Designing a minibinder against ribonuclease VapC

The target is ribonuclease VapC from a Candidatus Woesearchaeota archaeon.

Target sequence: MIGLDTTAVIDLFRGDPGMKKFLEKNKEPLATSMLNYLEIHFGIDPEVDQEEADYYEQFFHDTYFLDLTGQACRRASALHWSLRKKGKPIGKFDCVIAACLLENGVKKILTRNKKHFQHIDGIQVISY

Starting binder sequence: MSELSEEARAALDRIYEQARKNPGISLKDLFKELEKFVETYGEDVKAEAEAEGVPLEDLEKKYRILILMNRRN

Structure prediction before any mutation:
Amino acid sequence: MIGLDTTAVIDLFRGDPGMKKFLEKNKEPLATSMLNYLEIHFGIDPEVDQEEADYYEQFFHDTYFLDLTGQACRRASALHWSLRKKGKPIGKFDCVIAACLLENGVKKILTRNKKHFQHIDGIQVISY
Amino acid sequence: MSELSEEARAALDRIYEQARKNPGISLKDLFKELEKFVETYGEDVKAEAEAEGVPLEDLEKKYRILILMNRRN
Repeated sequence: MIGLDTTAVIDLFRGDPGMKKFLEKNKEPLATSMLNYLEIHFGIDPEVDQEEADYYEQFFHDTYFLDLTGQACRRASALHWSLRKKGKPIGKFDCVIAACLLENGVKKILTRNKKHFQHIDGIQVISY
Repeated sequence: MSELSEEARAALDRIYEQARKNPGISLKDLFKELEKFVETYGEDVKAEAEAEGVPLEDLEKKYRILILMNRRN
């Protein structure tokens, strides 16, 4: 099972050629998170972008959608402090995405931003 | 290597082409065409799912995602 960060979700929506080639060859189911959902909706004006919102809704329905749990929140905090102590901090939302994946046994992340996730123990980073 | 016959592959590729080139077809109608594809080529699709090592449902989700992606091309 391969989890997505939000850049991969956006690139799928945009029809990115590298993402298309990856998905055509990919044999593993995709996982998304509540944080992907949150970040996507920050980019959608609800008054003008309803068709775009409906498109993303269908996409999230066709993935293994991972909820944001208290356990994932605590793991995100622990990850944030661990990376900070190593001198390799990442964005807090990236910590939450990674924590949601790890809490659900998802060990692979598909991302445009390999550098955001490459120092996270237990996650294999996949680029497209 | 795909377990889809050339005929099944061509039928699936036509659905993707409609998604890409025909803005008049709704997503609901494209997914209806996919349902017909899965019914017509059920043995091919089942063999493909077995070759990929995934449940048939997960392969069907992949096909829907590829329709979505071709729609936004």

All structures and outcomes here are computed predictions, plausible but not checked by experiment.

What happens when the starting binder takes E52L in its second helix and R64E in its third?

Result: The pair is predicted to be very harmful. Binder E52 originally rests against target K27, and R64 forms a salt bridge with target D62. The candidate cannot be placed reliably, so its contacts are unknown, but a glutamate facing D62 probably turns attraction into repulsion. Both mutations are dropped.

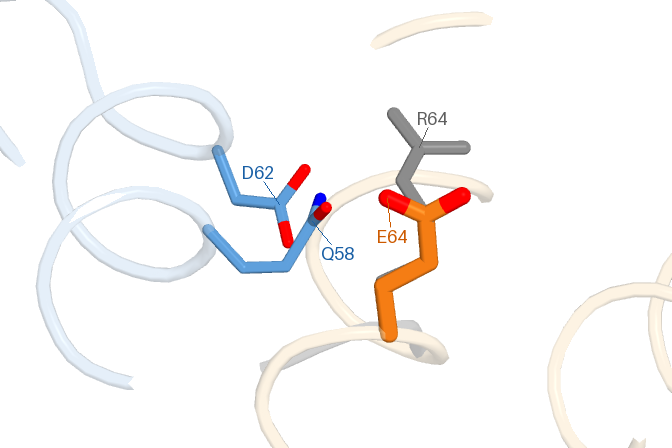
R64E, with the old side chain in gray, the new one in orange, and target Q58 and D62 in blue. Only one of the repeated predictions is pictured each time, with dashes for its possible hydrogen bonds; the text counts only contacts that most of the models share.

How does the binder fare with L66V in the third helix and R72L in the tail that follows it?

Result: Predicted binding is greatly reduced. Binder L66 lies against target L23 and E24, and R72 against target F13 and Y55. Shorter side chains may fail to reach these surfaces, though the new complex has no dependable model and neither mutation can be singled out. The starting design stays.

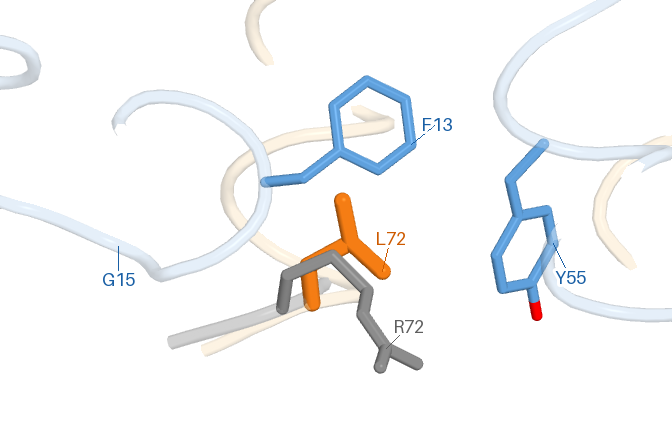
R72L near target F13, G15 and Y55.

What about two aromatic residues, M69H in the third helix and R72Y in the tail?

Result: This candidate comes out behind in the prediction and is set aside. Binder M69 fills a largely nonpolar patch formed by target L12, G15, M19, K20 and L23, which may suit a polar histidine poorly. The new arrangement is uncertain, however, and R72Y could contribute.

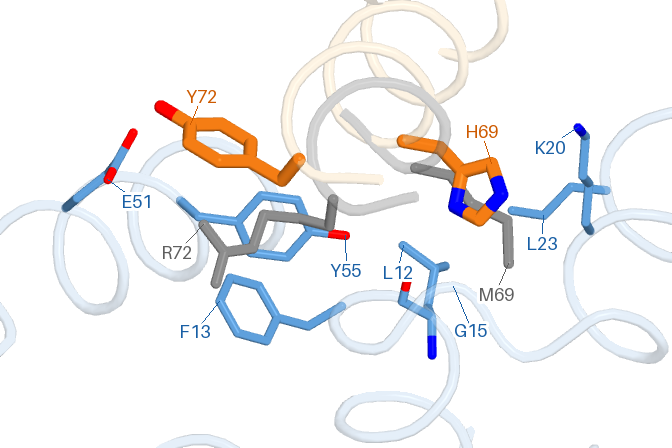
M69H and R72Y with target L12, F13, K20 and Y55.

What does K62H do in the third helix?

Result: Predicted binding is greatly improved, making this the best design so far. The lysine hydrogen bonds to the backbone of target N26, whereas histidine bonds to the backbone of target L23 and lies against L23 and K27. Binder E48 gains a salt bridge with K27, binder L59 also meets K27, and I65 reaches target L12, although L66 leaves target E24. The ring appears to seat the helix more snugly.

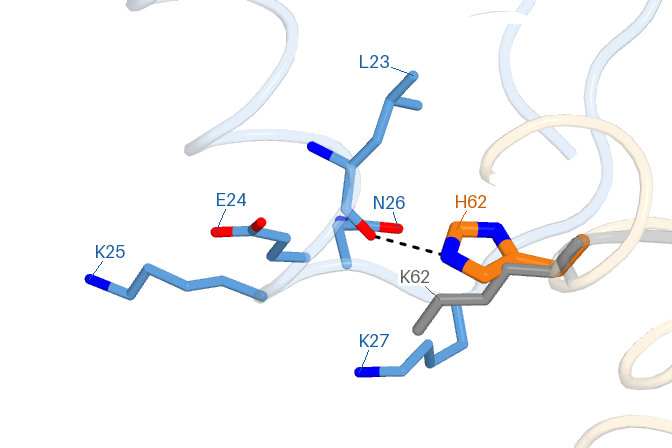
K62H beside target L23, N26 and K27.

With H62 in place, what follows from E52Q and M69K?

Result: These mutations are expected to hurt badly and are discarded. Binder Q52 still touches target K27, but K69 keeps only target K20, losing L12, G15 and M19. The E48 salt bridge also disappears. A positive charge in a greasy patch, next to another lysine, is the likelier cause.

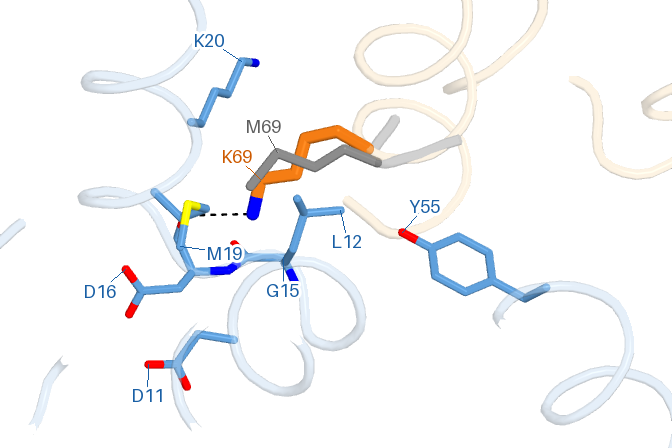
M69K with target L12, G15, M19 and K20.

What if the third helix takes two nonpolar swaps, I65M and M69I?

Result: Predicted binding is reduced, so neither is kept. Binder position 65 trades target L12 for L30 while staying against F59 and D62, and I69 touches the same residues as the methionine. The contacts change too little to explain much, so side-chain shape may matter.

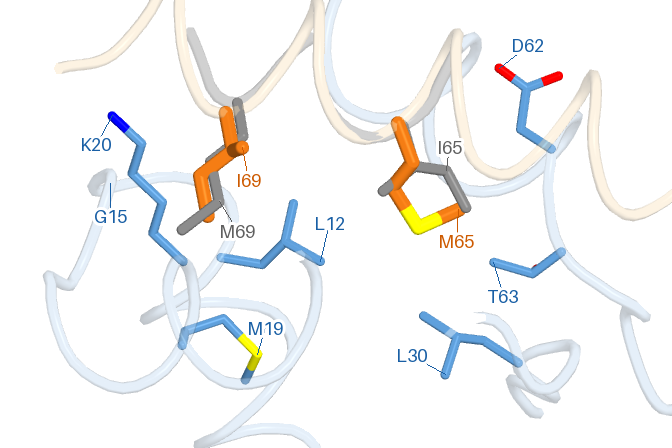
I65M and M69I among target L12, M19, L30 and D62.

How does H62N compare?

Result: Predicted binding is essentially unchanged, and H62 stays. Asparagine preserves the hydrogen bond to the backbone of target L23 and adds one to target K27. That may offset losing the packing against L23 and binder E48's salt bridge.

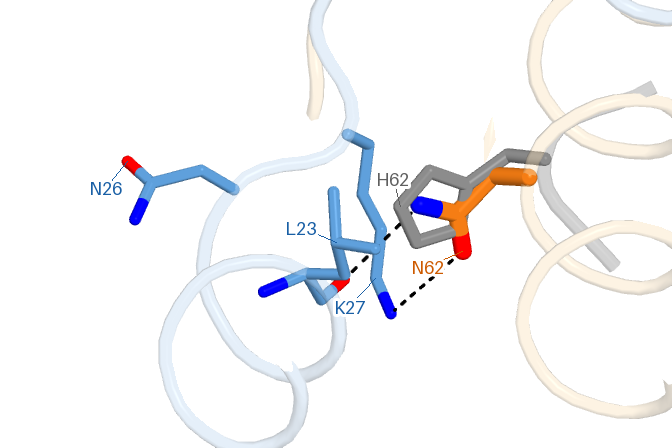
H62N beside target L23, N26 and K27.

What happens when neighbouring third-helix residues shrink and grow, with L68A and M69W?

Result: The pair is predicted to be harmless but no gain, and is not adopted. Binder A68 still touches target Y55, but loses Q58, F59 and the backbone hydrogen bond to Y55. W69 covers much of methionine's patch and hydrogen bonds to the backbone of target L12. One change may compensate for the other.

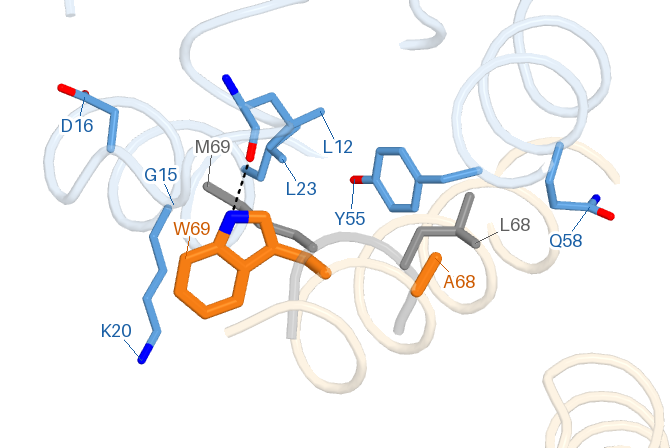
L68A and M69W with target L12, K20, Y55 and Q58.

And N70W, at the end of the third helix?

Result: It comes out level in the prediction, so N70 remains. Asparagine's hydrogen bond to target K20 is lost, and tryptophan only grazes target K20 and E24. That bond seems dispensable.

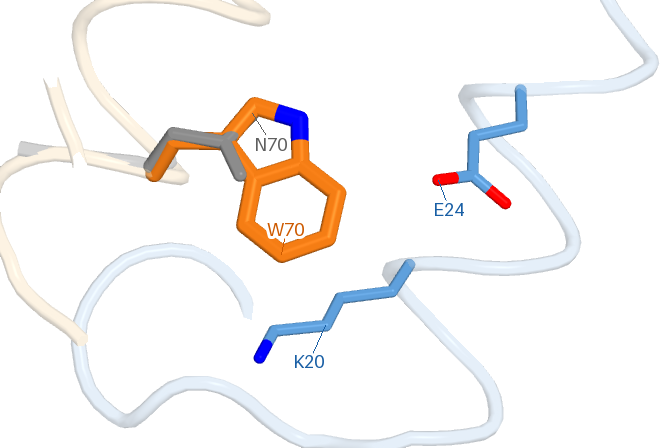
N70W near target K20 and E24.

What is the effect of R64I together with I65L?

Result: The candidate falls far behind in the prediction and is dropped. Isoleucine cannot replace binder R64's salt bridge to target D62, and leucine reshapes the side chain lying against target L12, F59 and D62. Either could be responsible, and the new complex is too uncertain to inspect.

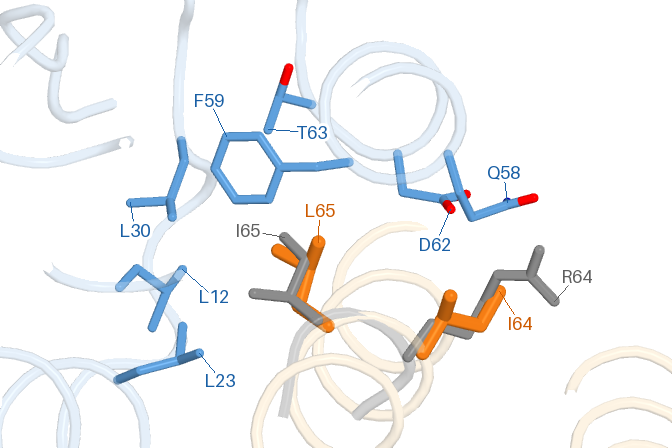
R64I and I65L with target L12, F59 and D62.

What does reversing a third-helix charge with K61E do?

Result: It is predicted to be very harmful, and K61 stays. The lysine only brushes target D62 and Y64, and the glutamate only brushes D62, while binder E48 loses its salt bridge. Direct contact explains little, but charges act over a distance, and an acid near D62 is probably repelled.

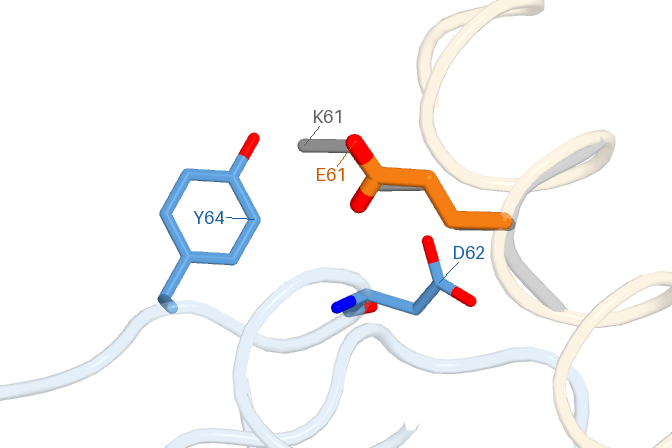
K61E near target D62 and Y64.

How about H62R, with R71Y in the tail?

Result: This pair is expected to help and joins the best design so far. Binder R62 still lies against target L23 and K27, and now hydrogen bonds to the backbones of L23, N26 and E28. Arginine's branched tip suits the carbonyls exposed where a target helix ends. Y71 scarcely meets target E51, while binder R72 leaves target F13 and Y55 for a salt bridge with E51. R62 looks the likelier contributor, but is not tested alone.

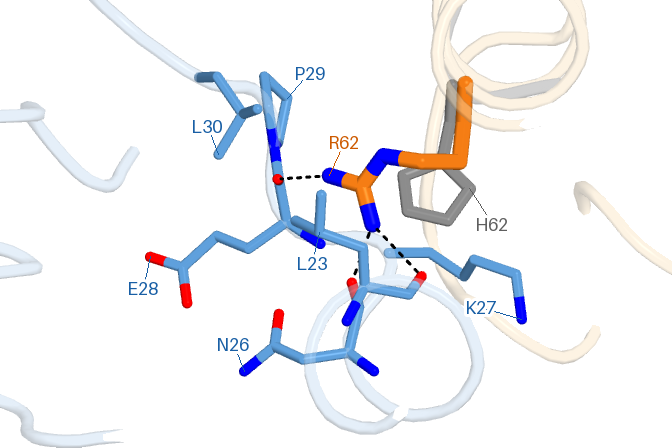
H62R with target L23, N26, K27 and E28.

From there, what do R62Y and I65L do?

Result: Predicted binding drops sharply, and both are rejected. Of arginine's backbone bonds, tyrosine retains only the one to target L23. Binder L65 shifts from target L12 to L30, as methionine did. Both changes may cost something.

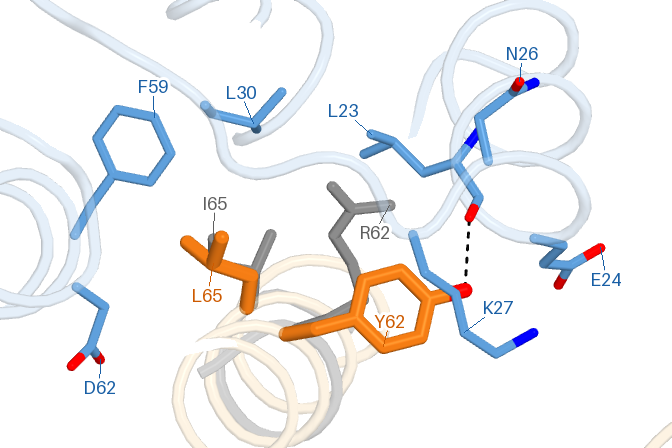
R62Y and I65L among target L23, K27, L30 and F59.

What comes of L27V in the binder's second helix?

Result: The prediction is about the same, so leucine stays. It has no lasting contact with the target, whereas valine touches target Y55. Meanwhile binder L68 loses its backbone hydrogen bond to Y55, perhaps an even exchange.

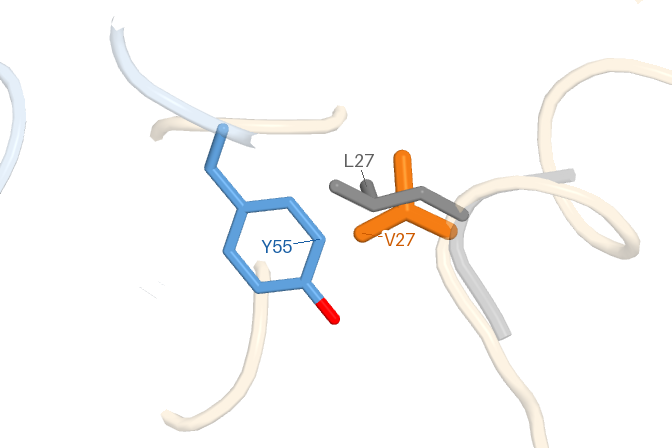
L27V beside target Y55.

What if R62K restores the original lysine, alongside L66V?

Result: The combination is expected to hurt greatly and is not carried forward. Binder K62 keeps only the backbone bond to target N26, and V66 touches target L23 but no longer E24. Binder D58, L59 and I65 also lose contacts, suggesting a looser fit along the helix.

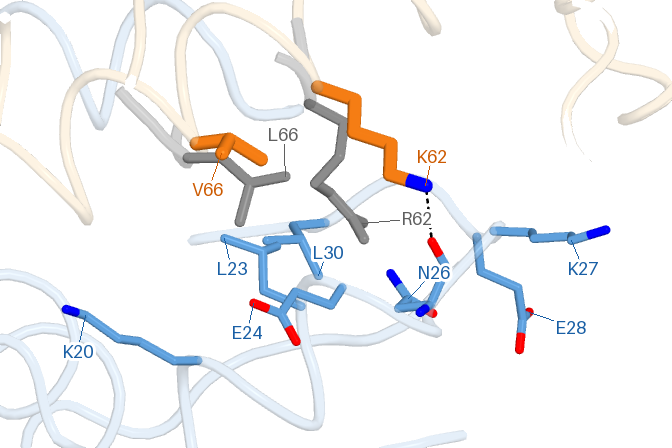
R62K and L66V with target L23, E24, N26 and E28.

How does the tail respond to Y71H and N73V?

Result: Predicted binding is about unchanged, and neither is kept. Binder H71 rests against target Y55 and hydrogen bonds to it. V73 touches target E51 and Y55, replacing asparagine's bond to the backbone of target F13, and R72 loses its salt bridge. The tail seems to have several comparable arrangements.

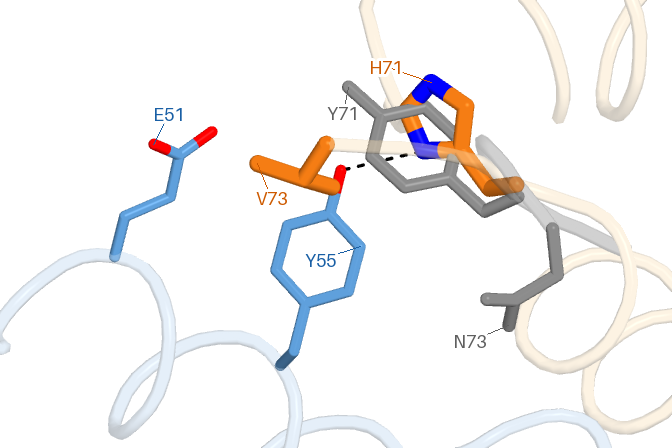
Y71H and N73V near target E51 and Y55, with the old binder overlaid on the new pose.

What about two alanines, I25A in a binder loop and E52A in the second helix?

Result: The candidate comes out ahead in the prediction and becomes the best design so far. Position 25 makes no lasting target contact either way. A52 still touches target K27, and binder E48 regains its salt bridge to that lysine. Removing a competing glutamate may free K27 for E48, though the mutations are not separated.

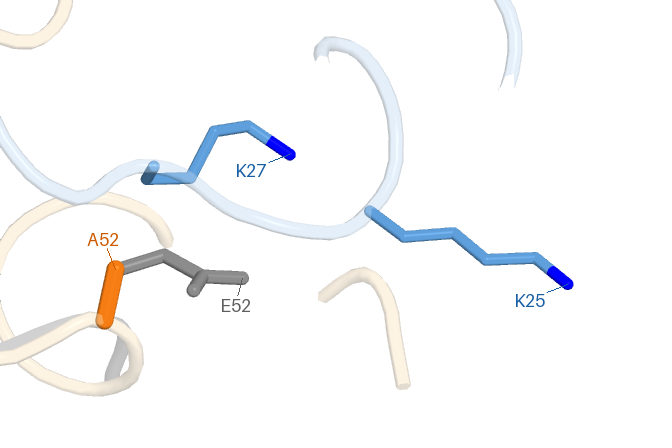
E52A near target K25 and K27.

What does changing leucine to its isomer with L66I do?

Result: It is predicted to be harmful, so L66 stays. Isoleucine keeps contact with target E24 but loses L23, and binder L68 loses its backbone bond to target Y55. Branching close to the backbone may fit poorly here, which also agrees with both L66V candidates.

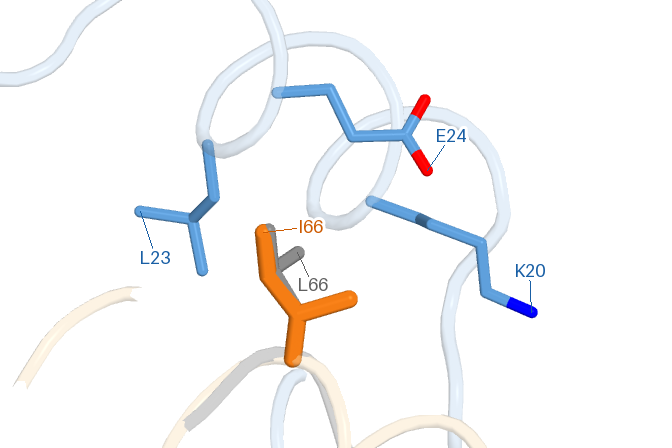
L66I beside target K20, L23 and E24.

The best design overall carries I25A, E52A, K62R and R71Y. Its predicted binding is greatly improved over the start, and its interface is modelled with confidence.

Final binder sequence: MSELSEEARAALDRIYEQARKNPGASLKDLFKELEKFVETYGEDVKAEAEAAGVPLEDLEKRYRILILMNYRN

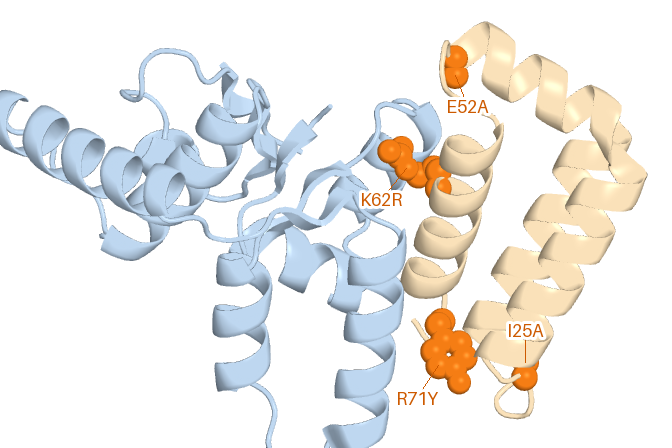
The final complex, with the target pale blue, the binder pale orange and the side chains that differ from the start as orange spheres.

Against this target, the predictions favor an interface carried by the binder's third helix. Position 62 does best with a side chain that both lies against target L23 and K27 and donates hydrogen bonds to the nearby backbone, as histidine and especially arginine appear to do. Nonpolar I65, L66 and M69 cover the surface around target L12, M19, L23 and F59. Positive charges at 61 and 64 suit target D62, and E48 pairs with target K27, perhaps more readily with a small neutral residue at 52.

Binder positions 27, 70, 71 and 73 look tolerant, as does L68A when paired with M69W. The predictions argue against acids near target D62, and disfavor valine or isoleucine at 66 and lysine at 62. On the evidence of paired mutations only, they also disfavor tyrosine at 62, leucine or methionine at 65, and lysine, histidine or isoleucine at 69.